# Mutating a nanobody against bacterial valyl-tRNA synthetase

The target is bacterial valyl-tRNA synthetase: MDVTPLVPSGAQIIQAYADGTFRISGTVHDGAVIVFPDQTVNWTVSTDMGVDDFAPLLARASELDVVLLGLGAGVANPPFELRRALKDRGLAVDFMDTGAACRTYNVLMAEGRRVAAALLPV

The starting nanobody, numbered sequentially along the chain: EVQLVESGGGLVQAGGSLRLSCAASGRTSSIDVMGWFRQAPGKERTFVARIYWSGGSTYYADSVKGRFTISRDNAKNTVYLQMNSLKPEDTAIYYCAALALISSSEQNFYWGQGTQVTVSS

Modelled complex:
């Protein structure tokens, strides 16, 4: 890229999200992921999503201002009780479809905000 | 592709005003949000302001709230940054940026080349 984006070195930027995969800073990841500002990890998430599925984010909660939860192609039934439980443990979570989460993550990351994204694939 | 061209930078006395413009061309219908960032000498780039193309919602860094105003002219595909009550600390290269939705599943950032703003004491 001959016009270098003015972001921190090593920053994770979400480029594509289709066919069950994500392309993040040039690396393709299969399935669900958690995207931190400095790394992307695979996300082992249960069908009945609960607090325990957020353990990697909870371990870093003091480093984060907000977590974007991408719930796939759409948000039919927002898990409001899960959001309350995570907030009680110090994790502020916003729900949206995965595409919206990817776009919002990139905006906030470019601003230097302390953001992570937990993403179900589409 | 989206191309961004900044203009309106220059030298101004503290307390003065400048208006920056960023004209977008190319696939401008793909733009979701545009904004301004700045990079002071020897420092990392920092966020200044953004505006969402749909709905016109605006957001500002704390250091510029009340002094700077971002706005847009949809007919000209242009965003503006009105900078009032300028301080020497506002001295920086100001970059226009856009997040564009390339497709339903792909997105990209586009950046201008920057315009210098120098605020003298």
């Amino acid at each position: 890229m001959d016009v270098t984006p003015l972001v921190p070195s090593g920053a994770q930027i979400i480029q594509a999200y289709a066919d069950g995969t994500f392309r993040i800073s040039g690396t393709v990841h299969d399935g669900a992921v958690i995207v931190f500002p400095d790394q992307t990890v695979n996300w082992t998430v249960s069908t009945d999503m609960g607090v325990d599925d957020f353990a990697p984010l909870l371990a870093r909660a003091s480093e984060l201002d907000v977590v974007l939860l991408g719930l796939g192609a759409g948000v039919a039934n927002p898990p409001f009780e899960l959001r309350r439980a995570l907030k009680d443990r110090g994790l502020a979570v916003d729900f949206m479809d995965t595409g919206a989460a990817c776009r919002t993550y990139n905006v906030l990351m470019a601003e230097g905000r302390r953001v992570a994204a937990a993403l179900l694939p589409v | 592709e989206v191309q961004l061209v900044e203009s309106g930078g220059g030298l101004v006395q503290a307390g003065g005003s400048l208006r920056l413009s960023c004209a977008a061309s190319g696939r401008t219908s793909s733009i979701d949000v545009m904004g301004w960032f700045r990079q002071a000498p020897g420092k990392e780039r920092t966020f200044v302001a953004r505006i969402y193309w749909s709905g016109g919602s605006t957001y500002y860094a704390d250091s510029v709230k009340g002094r700077f105003t971002i706005s847009r002219d949809n007919a000209k595909n242009t965003v503006y940054l009105q900078m009032n009550s300028l301080k020497p600390e506002d001295t920086a290269i100001y970059y226009c940026a856009a997040l564009a939705l390339i497709s339903s599943s792909e997105q990209n950032f586009y950046w201008g080349q920057g315009t210098q703003v120098t605020v003298s004491s």

Every structure and outcome here reflects a computed view of the interface, not a lab measurement.

## Trial 1: S105W and Q107A

Predicted binding after S105W and Q107A is far weaker. In the starting CDR3, S105 pairs backbone to backbone with target Y17. Q107 does the same with target Q15, hydrogen-bonds to the backbone of target I14 and C102, and rests against target R103.

The variant cannot be placed reliably on the target. Tryptophan may be too bulky, or alanine may leave a gap. The starting design remains the current lead.

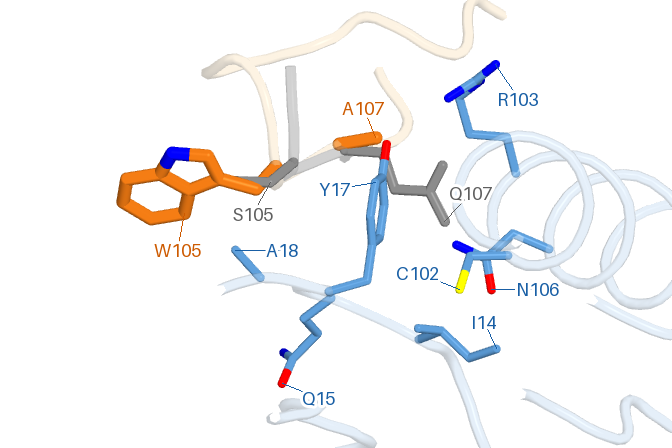
S105W and Q107A near target Q15, Y17, C102 and R103, with old side chains gray, new ones orange and target residues blue. Each close-up shows one of several predicted models, with close polar atoms joined by dashes; the description keeps to bonds found in a majority of the models.

## Trial 2: V33K and F109M

The V33K/F109M variant is predicted to bind far less tightly than the current lead. Binder V33 only grazes target V107, while binder F109 sits against target N106 and A110. No dependable complex emerges. A charge beside a hydrophobic valine could be costly, but the two effects cannot be separated.

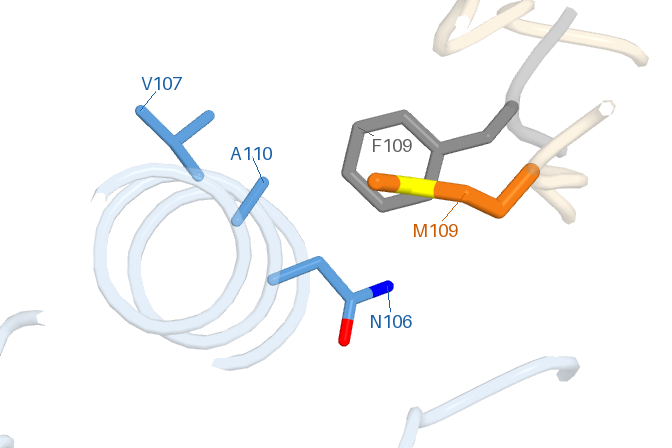
F109M beside target N106, V107 and A110.

## Trial 3: S105T and Q107M

The modelled interface with S105T and Q107M is better than that of the current lead. Both backbone pairings survive, and binder T105 adds contact with target A18. Binder M107 gives up glutamine's side-chain hydrogen bonds but lies against target Y17 and C102 as well as R103. In the framework, F37 gains contact with target E111, and R45 loses its packing against target L6.

Added nonpolar contact plausibly outweighs the lost bonds, though neither mutation is tested alone. Both are carried forward.

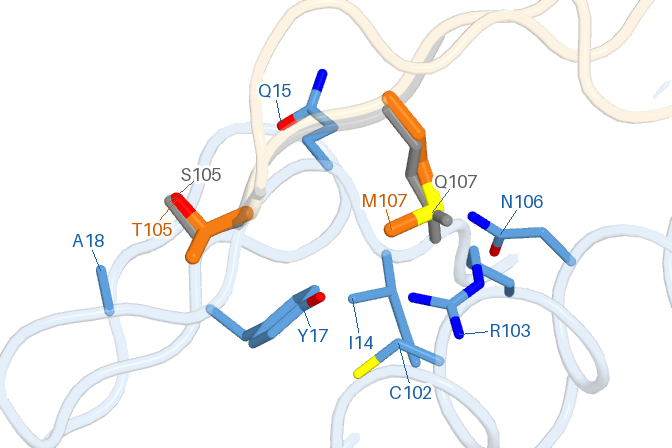
S105T and Q107M among target Q15, Y17, A18, C102 and R103.

## Trial 4: V33F and E106D

Judged against the current lead, the V33F/E106D variant's predicted hold is far looser. Binder E106 lies against target A16 and forms a salt bridge with target R23. The variant has no trustworthy placement. Aspartate keeps the charge but may lack the reach, and phenylalanine at binder position 33 may crowd target V107.

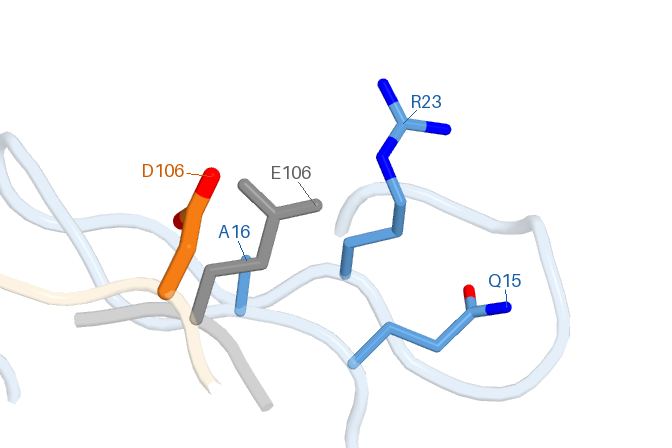
E106D near target Q15, A16 and R23.

## Trial 5: S104F and E106F

Modelled here are S104F and E106F, which appear to impair binding severely. In the current lead, S104 hydrogen-bonds through its backbone to target Y17. The new contacts are uncertain, but phenylalanine cannot replace the salt bridge from binder E106 to target R23, and two extra rings may fit the loop poorly.

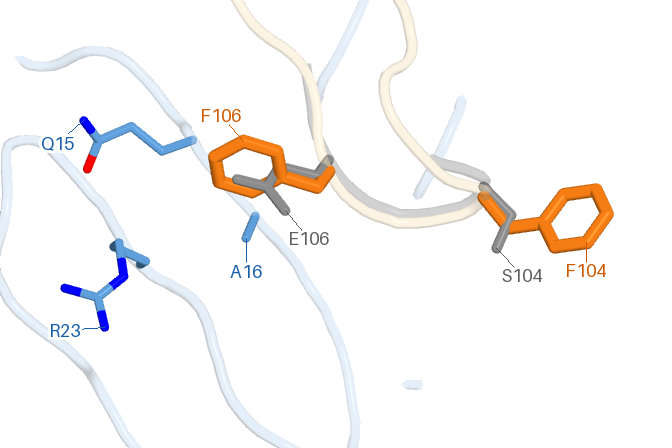
S104F and E106F with target Q15, A16 and R23.

## Trial 6: R50N and T105F

Binding after R50N and T105F is expected to be much weaker. R50, in CDR2, leans on target V107 and forms a salt bridge with target E111. The variant finds no convincing binding mode. Asparagine removes that charge pair, while phenylalanine may be too large for the spot by target Y17 and A18.

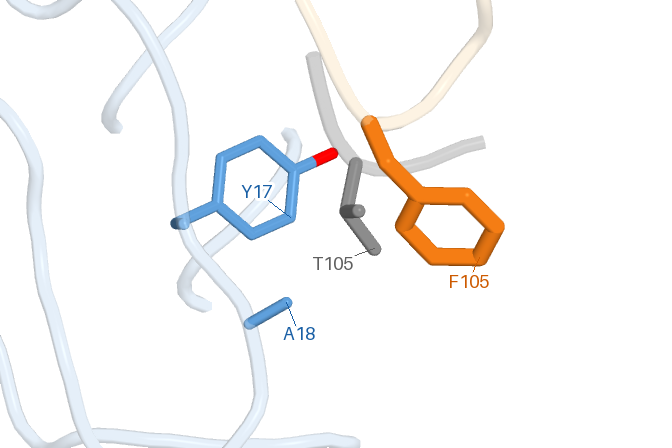
T105F beside target Y17 and A18.

## Trial 7: R50G and F109L

Taken together, R50G and F109L are predicted to make binding far less tight. Glycine removes the side chain that reaches target E111, and leucine offers less surface to target N106 and A110. Without a reliable complex, this trial alone cannot say which matters.

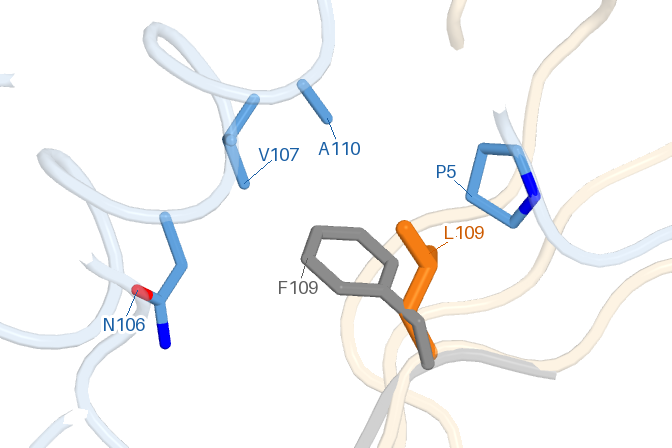
F109L, laid onto the earlier design's pose, near target P5, N106, V107 and A110.

## Trial 8: R50S and E106D

The computed interface for R50S with E106D is far worse than the current lead's. The variant's position on the target is unresolved. Both salt bridges are plausibly affected, since serine has no charge to offer target E111 and aspartate may fall short of target R23.

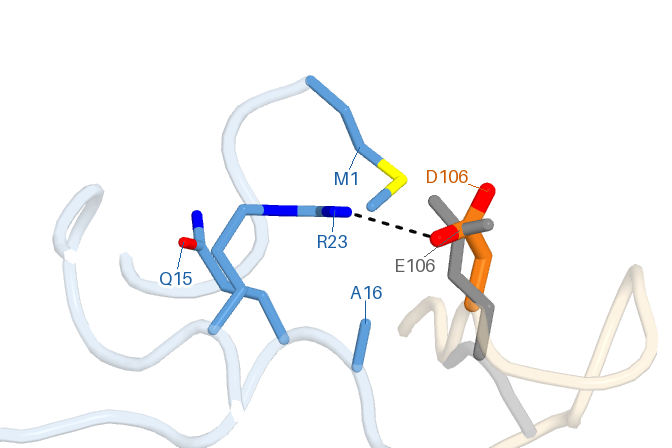
E106D with target Q15, A16 and R23.

## Trial 9: Y52F and F109V

With Y52F and F109V, the modelled grip is much looser than the current lead's. Binder Y52 only brushes target V107, so its contacts suggest no clear cost for losing the hydroxyl. The variant does not dock convincingly, perhaps because short, branched valine is a poor substitute beside target N106 and A110.

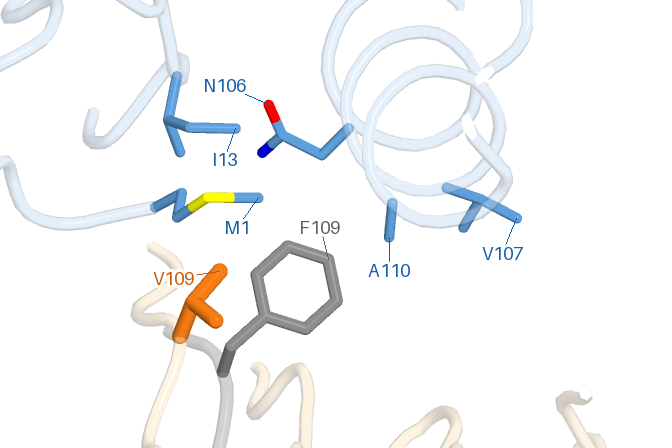
F109V near target I13, N106, V107 and A110.

## Trial 10: S104P and N108K

In the model, S104P and N108K appear to enhance binding. Binder P104 keeps the backbone hydrogen bond to target Y17. Binder N108 has no steady partner, whereas K108 just reaches target D2. Framework R45 regains its packing against target L6.

Proline may stiffen the loop in a useful shape, and lysine may add weak charge attraction, but the contacts settle neither idea. Both mutations join the current lead.

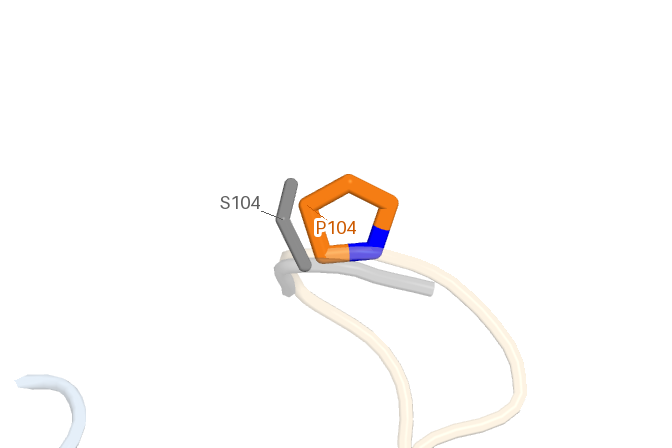
S104P, with no target residue close enough to draw.

## Trial 11: P104N and F109V

Computed binding after P104N and F109V is far weaker. In the current lead, F109 touches target I13, N106 and A110, and P104 bonds to target Y17. The variant yields no credible arrangement. Valine at binder position 109 is again suspect, although losing proline's rigidity could contribute.

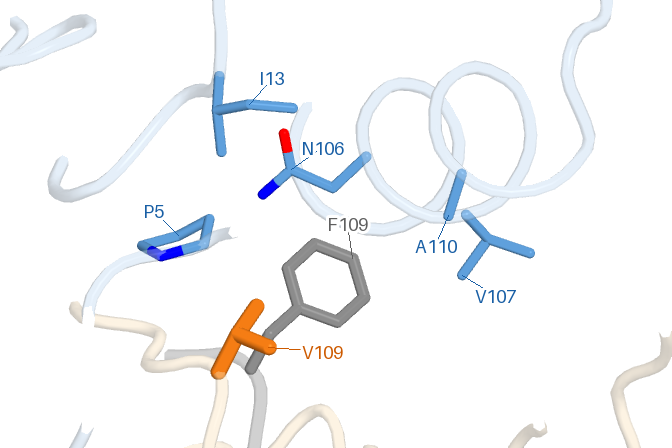
F109V among target P5, I13, N106 and A110.

## Trial 12: Y52R and F109Y

The Y52R/F109Y variant is expected to bind much less tightly than the current lead. Binder R52 only skims target T104 and V107. Binder Y109 keeps contact with target A110, but trades packing against target I13 and N106 for contact with target P5 and a hydrogen bond to the target N106 backbone. These contacts do not explain so large a drop.

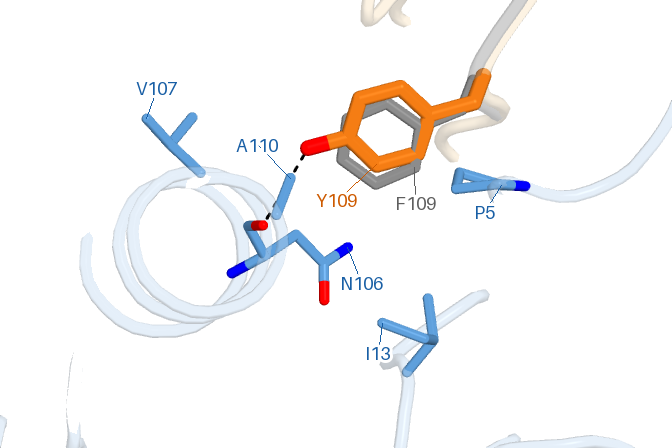
F109Y among target P5, I13, N106 and A110.

## Trial 13: R50Y and Y52F

The predicted interface for R50Y with Y52F is far poorer than the current lead's. No placement is reliable. Tyrosine cannot reproduce the salt bridge from binder R50 to target E111, which seems a likelier cause than altering binder Y52's glancing contact with target V107.

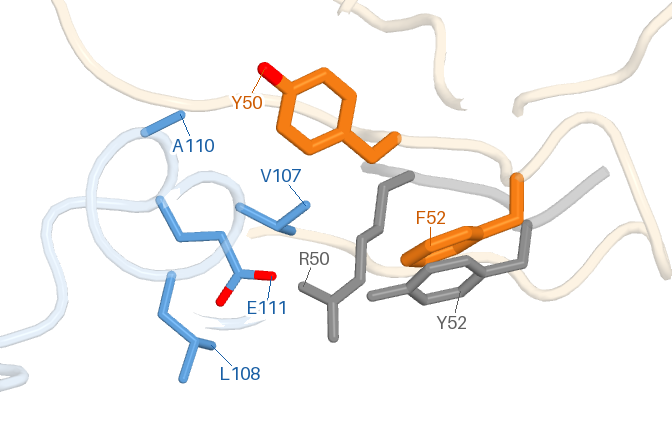
R50Y and Y52F near target V107, L108, A110 and E111.

## Trial 14: S29V and F109L

Judged against the current lead, the S29V/F109L variant's predicted hold is firmer. Binder position 29 has no steady target contact before or after. Binder L109 merely grazes target A110, giving up phenylalanine's packing, while binder L99 gains contact with target R103.

The direct contacts do not explain the gain, though CDR3 may settle differently. The result also points toward R50G as the problem in trial 7, albeit in a different background. Both mutations are kept.

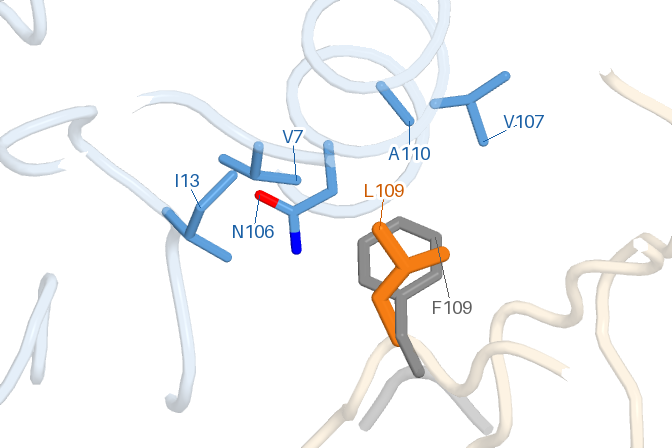
F109L near target V7, I13, N106 and A110.

## Trial 15: L101Y and T105V

As modelled, L101Y and T105V appear to impair binding. Binder L101 rests against target R103, whereas Y101 both packs and hydrogen-bonds with target Y17 and R103. Binder D32 and L99 gain packing against target R103 and N106, respectively.

However, binder V105 loses its packing against target Y17 while keeping the backbone pairing, and binder P104 loses its bond to that residue. The disturbance around target Y17 may outweigh the new contacts. Neither mutation is kept.

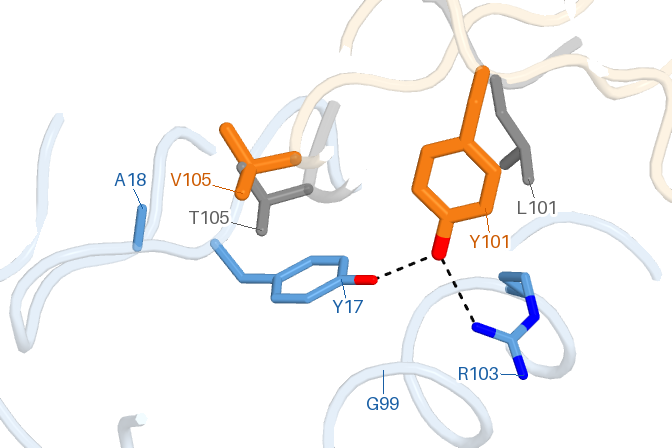
L101Y and T105V near target Y17, A18, G99 and R103.

## What this target wants from a binder

The best design comes from trial 14 and is predicted to bind far better than the start, with a confidently modelled interface. It carries S29V, S104P, S105T, Q107M, N108K and F109L.

Its sequence: EVQLVESGGGLVQAGGSLRLSCAASGRTVSIDVMGWFRQAPGKERTFVARIYWSGGSTYYADSVKGRFTISRDNAKNTVYLQMNSLKPEDTAIYYCAALALISPTEMKLYWGQGTQVTVSS

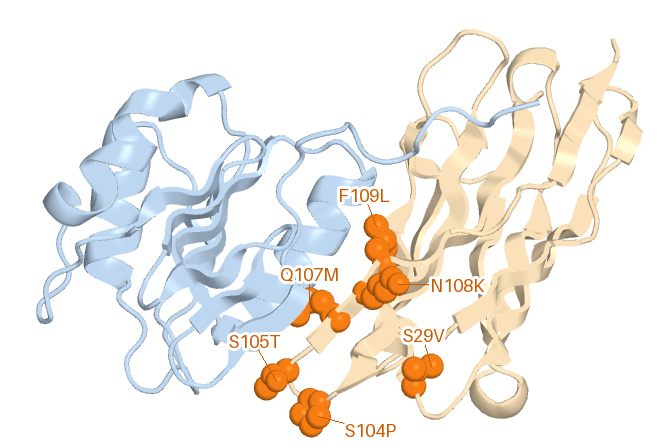
The final complex, with the target pale blue, the binder pale orange and side chains that differ from the start as orange spheres.

The predictions favor a CDR3 whose backbone pairs with the target strand at Q15 and Y17. In the binder, that goes with proline at 104, a small threonine at 105 and a long, nonpolar methionine at 107. Binder L99, L101 and M107 pack around target R103, which also forms a salt bridge with binder D32.

They also favor two long, charged side chains: binder R50 for target E111, and binder E106 for target R23. Framework F37 and F47 cover the target helix near E111, while framework R45 and W111 meet target L6.

Since mutations come in pairs, individual preferences are inferences. On the binder, the predictions argue against replacing R50 or E106, putting aromatics at 105, trimming 107 to alanine, or placing lysine or phenylalanine at 33. At binder position 109, phenylalanine or leucine can serve, while valine, methionine and tyrosine appear only in variants predicted to bind far more weakly.